# Designing a minibinder for ribosomal protein S10

The target is ribosomal protein S10 from Heterosigma akashiwo.

Target sequence: MQCRISIESFCVKSINHFVQHLEWFLNSKTMVHSTFKNFWSVKVVYLPTLKKKHTLLKSPHVNKTAREQFEVRIYKRLICIDTCVPLKKQSFLRIIYSLQKLLTTKSYNKFMRSKINIFI

Starting binder sequence: HEGRRLIRELRSLIRRLRRLLRRFKRASKEEKREIKEELEEVLEEAYKVLEEAKRAGADVKELRRDLSNIAVSIHIEVVEAED

All structures and binding outcomes here are computed, not measured.

## Step 1

Q: Is mutating the binder's lysine 36 to methionine and histidine 75 to isoleucine likely to harm binding?

A: Yes, it is likely very harmful compared with the parent, meaning the best design so far. In the parent, Lys36 on helix 2 rests against target Met31. His75 on helix 3 hydrogen-bonds to the backbone of target Phe25 and touches Phe25, Ser28 and Phe36. Isoleucine's side chain cannot make that bond, but the variant has no reliable pose and neither mutation is tested alone.

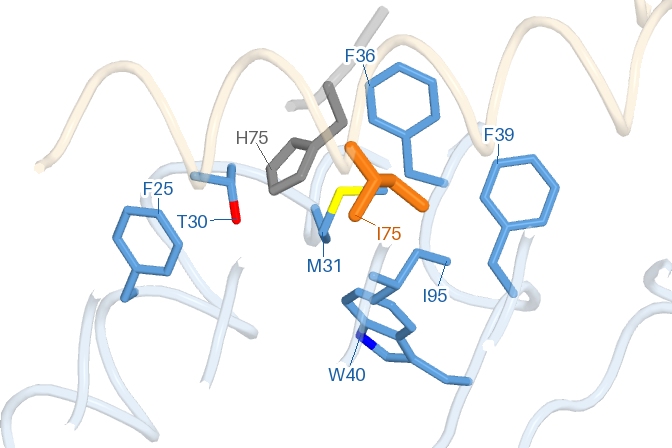
Histidine 75 to isoleucine near target Phe25, Met31 and Phe36, with the old side chain gray, the new one orange and target residues blue. These views use one predicted model apiece and draw its polar contacts as dashes; the description keeps to bonds found in a majority of the models.

## Step 2

Q: How does glutamate 40 to histidine look for binding?

A: Unremarkable, with predicted binding about unchanged. Glu40, on helix 2, only grazes target Met31 and Val32. His40 leans on Val32 and hydrogen-bonds to its backbone, while binder Glu44 gains hydrogen bonds to target Ser34. The added contacts bring no clear benefit, so the parent stays.

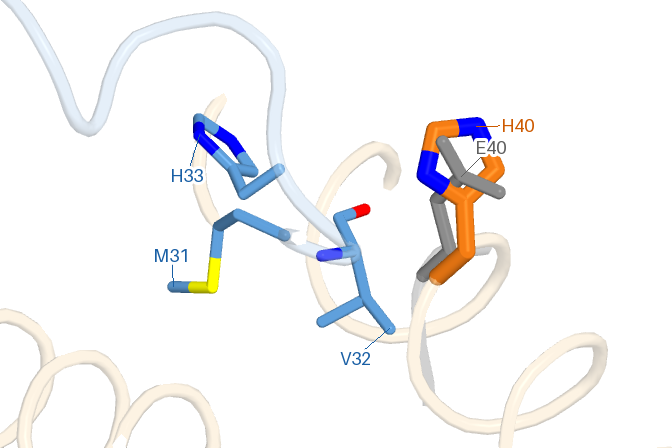
Glutamate 40 to histidine beside target Met31, Val32 and His33.

## Step 3

Q: Which binds more tightly, the parent or a variant with valine 72 to methionine and isoleucine 74 to methionine?

A: The parent is predicted to, by far. On helix 3, Val72 nestles among target Phe39, Trp40, Leu87, Ser91 and Ile95, and Ile74 touches target Val32. A longer side chain may overfill the space around Val72, though with paired mutations and no dependable pose this is a guess.

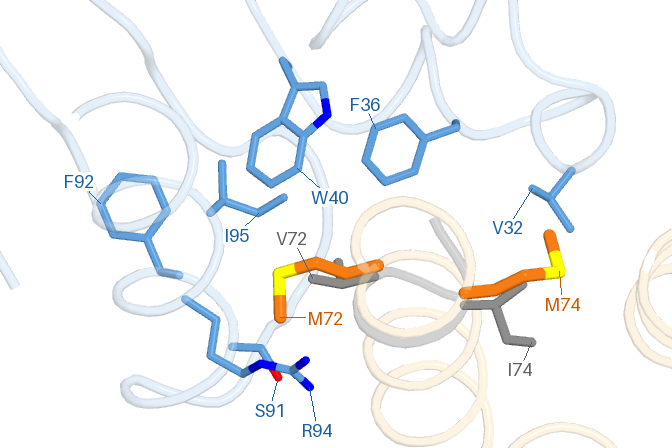
Valine 72 to methionine and isoleucine 74 to methionine, overlaid on the parent's pose near target Val32, Trp40 and Ile95.

## Step 4

Q: Is histidine 75 to asparagine likely to harm binding?

A: Yes, likely severely, and no convincing complex emerges. Asparagine can donate a hydrogen bond, as His75 does to the target's Phe25 backbone, but it is shorter and has no ring. Polarity alone seems insufficient here.

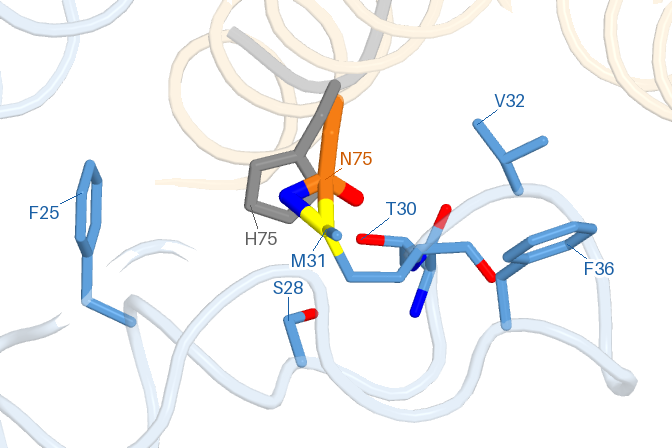
Histidine 75 to asparagine near target Phe25, Ser28 and Phe36.

## Step 5

Q: How does histidine 75 to leucine look for binding?

A: Very poor; predicted binding deteriorates sharply, and the pose is uncertain. Leucine might seem suited to target Phe25 and Phe36, but it offers neither a flat ring nor a side-chain hydrogen bond. Hydrophobicity alone seems insufficient too.

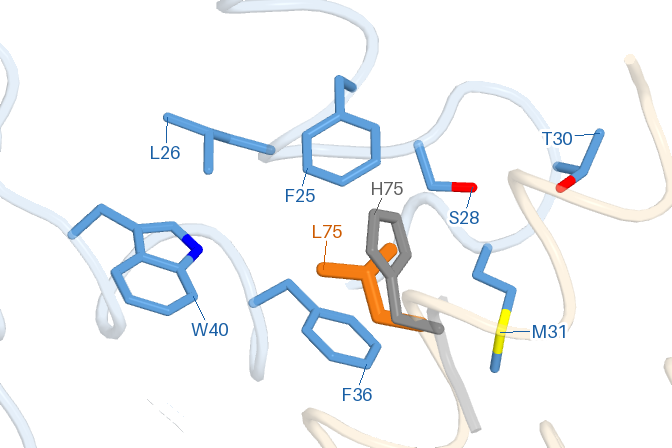
Histidine 75 to leucine near target Phe25, Met31 and Phe36.

## Step 6

Q: Which binds more tightly, the parent or the glutamate 77 to aspartate variant?

A: Neither; they look equivalent in the prediction. Both acids form a salt bridge from helix 3 to target Arg94, whose flexible side chain probably accommodates the shorter reach. Binder Ile74 also picks up target Met31. The parent is kept.

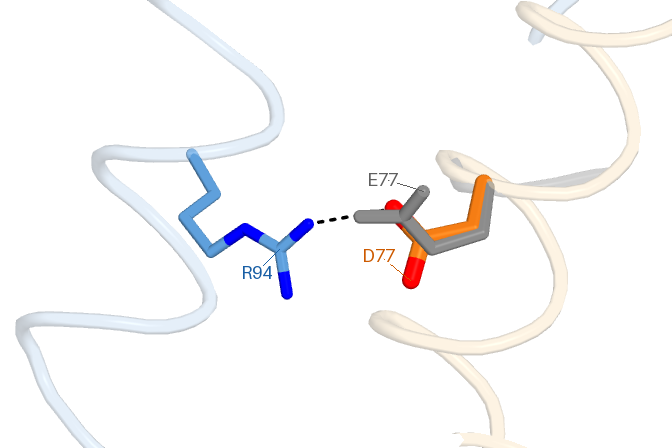
Glutamate 77 to aspartate opposite target Arg94.

## Step 7

Q: Is alanine 71 to histidine likely to harm binding?

A: No, it is likely beneficial. Ala71, on helix 3, reaches only target Phe39, whereas His71 lies against Thr35, Phe36 and Phe39. Binder Leu43 also gains contact with target Val32. The ring probably fills room that alanine leaves empty along this aromatic-rich target helix. This variant becomes the parent.

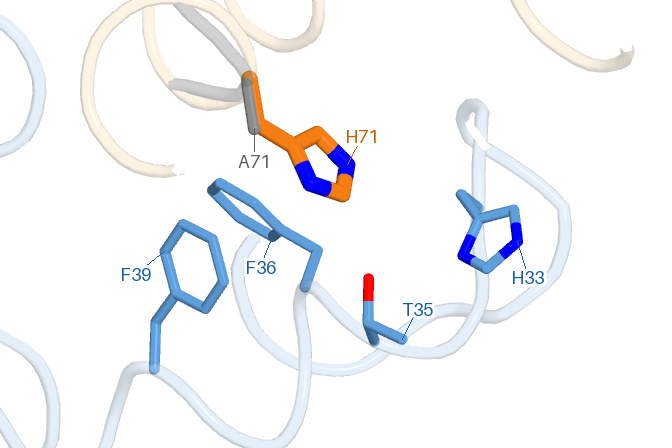
Alanine 71 to histidine beside target Thr35, Phe36 and Phe39.

## Step 8

Q: How does isoleucine 74 to proline with histidine 75 to glutamate look for binding?

A: Very poor; predicted binding falls steeply, with no trustworthy pose. In the parent, Ile74 touches target Val32, while His75 bonds to the target's Phe25 backbone and contacts Met31 and Phe36. Proline tends to disrupt helices, and glutamate brings a negative charge into nonpolar surroundings. Either could be responsible.

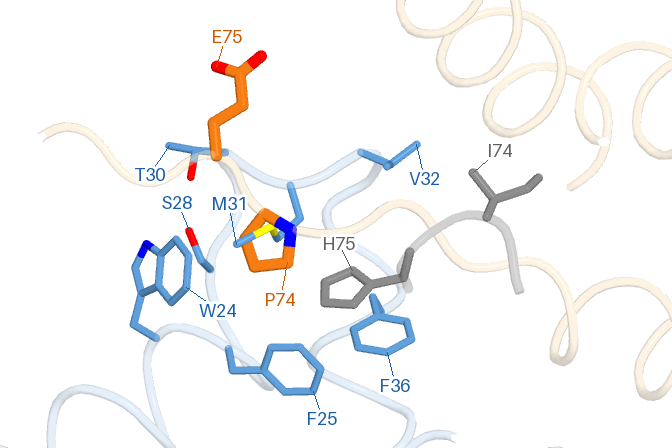
Isoleucine 74 to proline and histidine 75 to glutamate, overlaid on the parent's pose near target Phe25, Val32 and Phe36.

## Step 9

Q: Which binds more tightly, the parent or a variant with tyrosine 47 to tryptophan and histidine 75 to glutamine?

A: The parent, by a wide predicted margin. Its Tyr47, on helix 2, sits against target His33 and Thr35, and its His75 bonds to the target's Phe25 backbone. The variant cannot be placed reliably. Losing the histidine ring could explain this, as with asparagine, so tryptophan's own effect remains unknown.

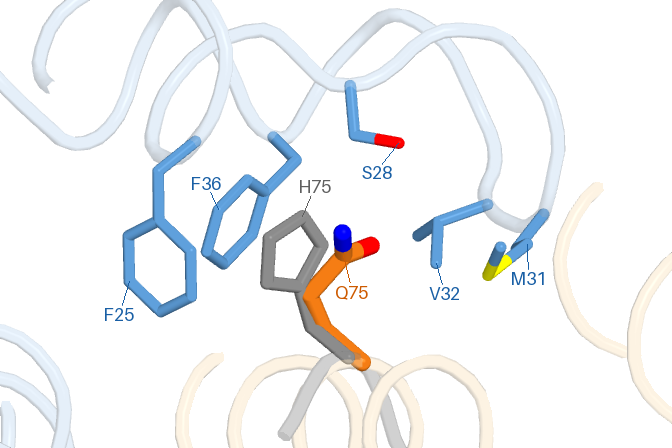
Histidine 75 to glutamine near target Phe25, Met31 and Phe36.

## Step 10

Q: Is tyrosine 47 to serine likely to harm binding?

A: Yes, likely harmful. Tyr47 covers target His33 and Thr35, while serine scarcely reaches His33. Binder Ile74 also loses target Val32. Binder Lys36 gains a hydrogen bond to the target's Thr30 backbone, which apparently does not make up for the lost packing.

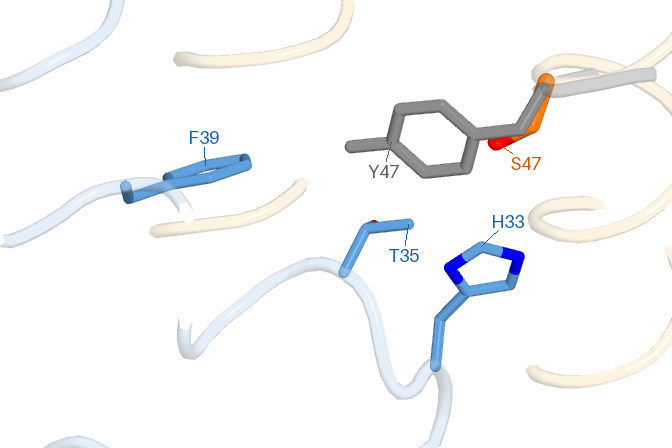
Tyrosine 47 to serine beside target His33, Thr35 and Phe39.

## Step 11

Q: How does arginine 65 to threonine with valine 79 to tyrosine look for binding?

A: Promising: predicted binding improves. Both positions lie on helix 3. Thr65 touches target Pro86, as Arg65 does. Val79 meets only target Phe25, but Tyr79 spreads across Trp24, Phe25 and Met31 and hydrogen-bonds to His21.

Elsewhere, binder Lys36 gains a bond to the target's Met31 backbone, Val72 gains target Phe36, and Asn69 loses target Leu87. Tyrosine's ring and hydroxyl offer a plausible explanation, although neither mutation is isolated. Both carry forward.

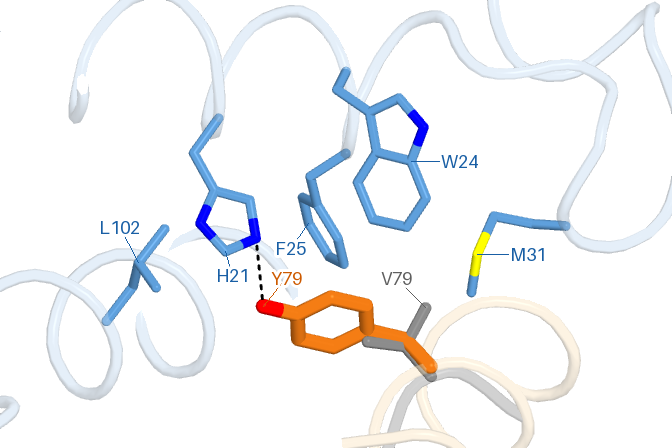
Valine 79 to tyrosine among target His21, Trp24, Phe25 and Met31.

## Step 12

Q: Which binds more tightly, the parent or the asparagine 69 to phenylalanine variant?

A: The parent is expected to, by far. Asn69, on helix 3, rests on target Lys88 and hydrogen-bonds to its backbone and to target Ser91. Phenylalanine's side chain can form neither bond and may be too bulky, which could explain why no credible pose emerges.

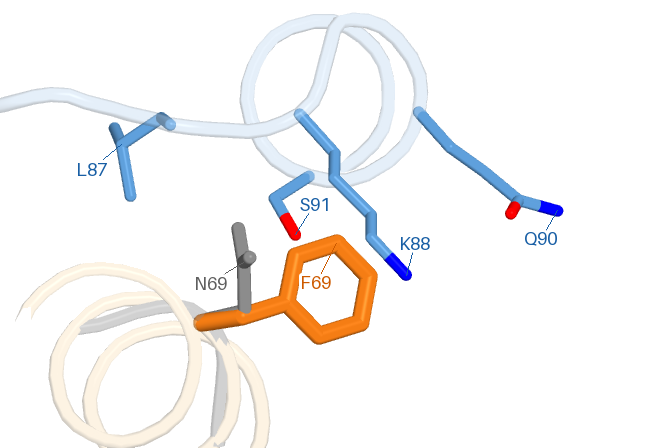
Asparagine 69 to phenylalanine, overlaid on the parent's pose near target Leu87, Lys88 and Ser91.

## Step 13

Q: Is glutamate 40 to histidine likely to harm binding in the current parent?

A: No, it is likely beneficial. Glu40 now lies against target Val32, and His40 trades that packing for a hydrogen bond to the Val32 backbone. The same bond appears in step 2 without a gain, so the benefit seems to depend on the rest of the design. His40 joins the parent.

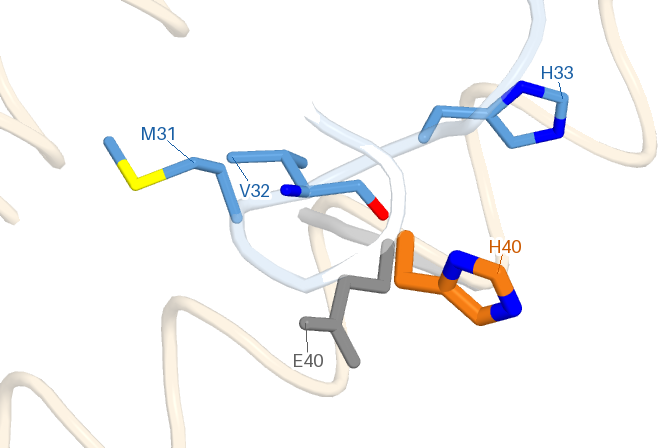
Glutamate 40 to histidine near target Met31, Val32 and His33.

## Step 14

Q: How does histidine 40 to glutamine look for binding?

A: Unremarkable, with computed binding much the same. Gln40 touches target Val32 without the backbone bond, and binder Lys36 stops packing against target Met31. That bond therefore seems dispensable. Shedding glutamate's charge may matter more, though the contacts do not settle it. His40 stays.

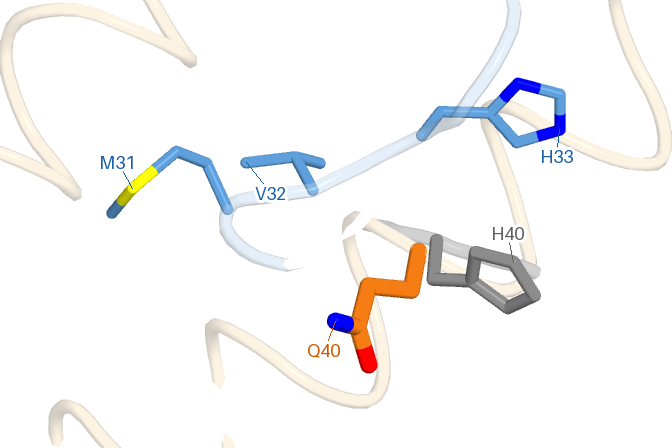
Histidine 40 to glutamine beside target Met31, Val32 and His33.

## Step 15

Q: Which binds more tightly, the parent or the leucine 43 to glutamine variant?

A: The parent is predicted to. Leu43, on helix 2, contacts target Val32 and His33; Gln43 keeps only His33. Binder Lys36, His40 and Glu44 lose their hydrogen bonds to this target loop, although His40, Glu44 and His75 gain packing against it. A nonpolar side chain beside Val32 may help seat the loop.

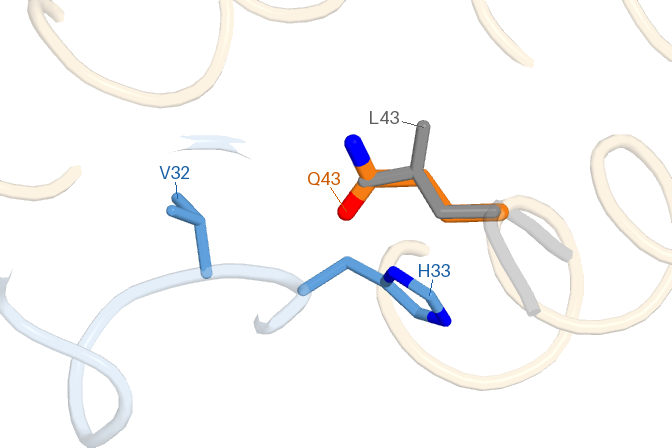
Leucine 43 to glutamine beside target Val32 and His33.

## Step 16

Q: Is histidine 75 to phenylalanine likely to harm binding?

A: Yes, likely harmful, though less drastically than the earlier replacements here. Phe75 keeps contact with target Phe25, Met31 and Phe36 and adds Ser28 and Ile95, but gives up the bond to the Phe25 backbone. Binder Lys36 also loses target Met31, and Val72 loses target Phe36, while Glu44 and Arg64 gain some packing. A flat ring appears to preserve the pose, with histidine's hydrogen bond adding something that extra packing cannot replace.

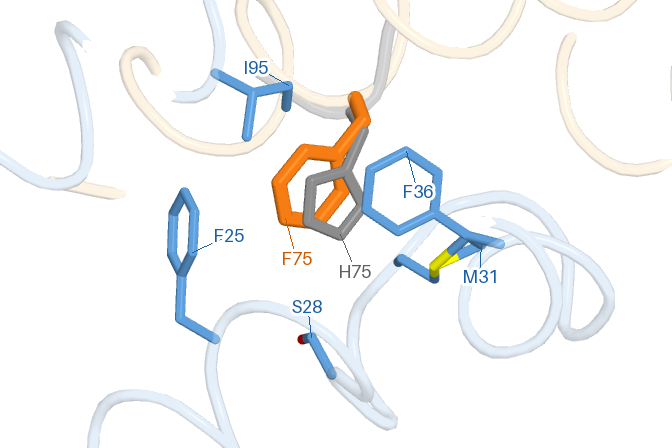
Histidine 75 to phenylalanine among target Phe25, Ser28, Met31, Phe36 and Ile95.

## Step 17

Q: How does threonine 65 to valine with valine 72 to alanine look for binding?

A: Very poor; predicted binding deteriorates greatly. Val65 keeps threonine's contact with target Pro86. Val72 fits among target Phe36, Phe39, Trp40, Leu87, Ser91 and Ile95, whereas Ala72 only brushes part of that pocket. The resulting gap is the likelier cause, although the mutations are not tested separately.

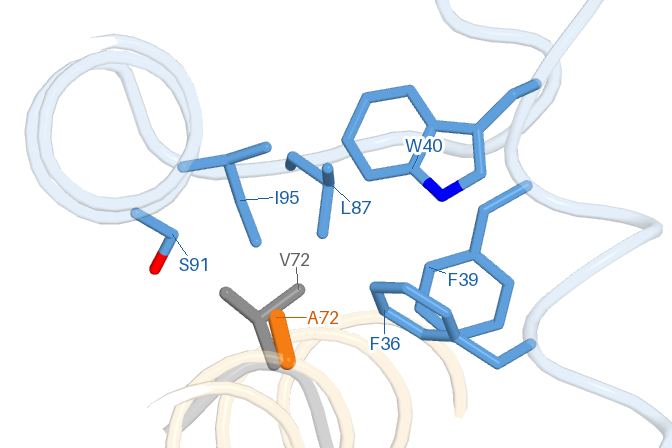
Valine 72 to alanine amid target Phe36, Phe39, Trp40, Leu87 and Ile95.

## The final design

The best design comes from step 13. It carries glutamate 40 to histidine, arginine 65 to threonine, alanine 71 to histidine and valine 79 to tyrosine. It is predicted to bind far better than the starting design, with a confidently modelled interface.

Final binder sequence: HEGRRLIRELRSLIRRLRRLLRRFKRASKEEKREIKEELHEVLEEAYKVLEEAKRAGADVKELRTDLSNIHVSIHIEVYEAED

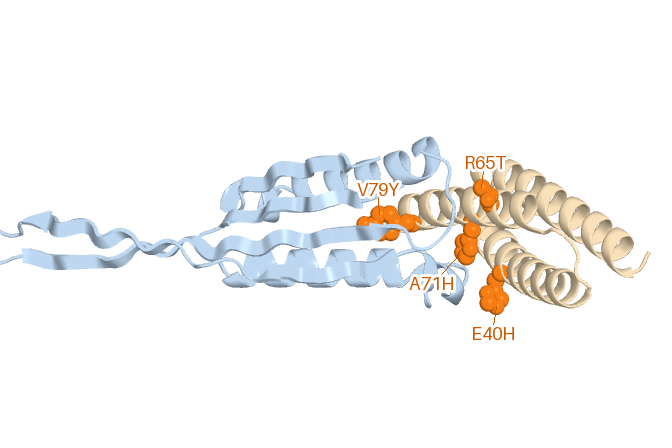
The final complex, with the target pale blue, the binder pale orange and side chains that differ from the start as orange spheres.

## What this target wants

The predictions favor a binder whose helix 3 fits the target's aromatic and nonpolar surface closely. Position 75 prefers histidine, which combines a ring with a hydrogen bond to the target's Phe25 backbone. Position 72 appears to want valine's size, and position 69 a small polar amide for target Lys88 and Ser91. Rings suit position 71, beside target Phe36 and Phe39, and probably position 79, beside Trp24 and Phe25. Either acid at 77 can pair with target Arg94.

On helix 2, the predictions favor nonpolar Leu43 and bulky Tyr47 against target residues Val32 to Thr35, with histidine or glutamine at 40. They argue against replacing His75, putting a bulky hydrophobe at 69, making 43 polar or shrinking 47. On the weaker evidence of paired mutations, they also discourage resizing Val72 or placing proline in helix 3.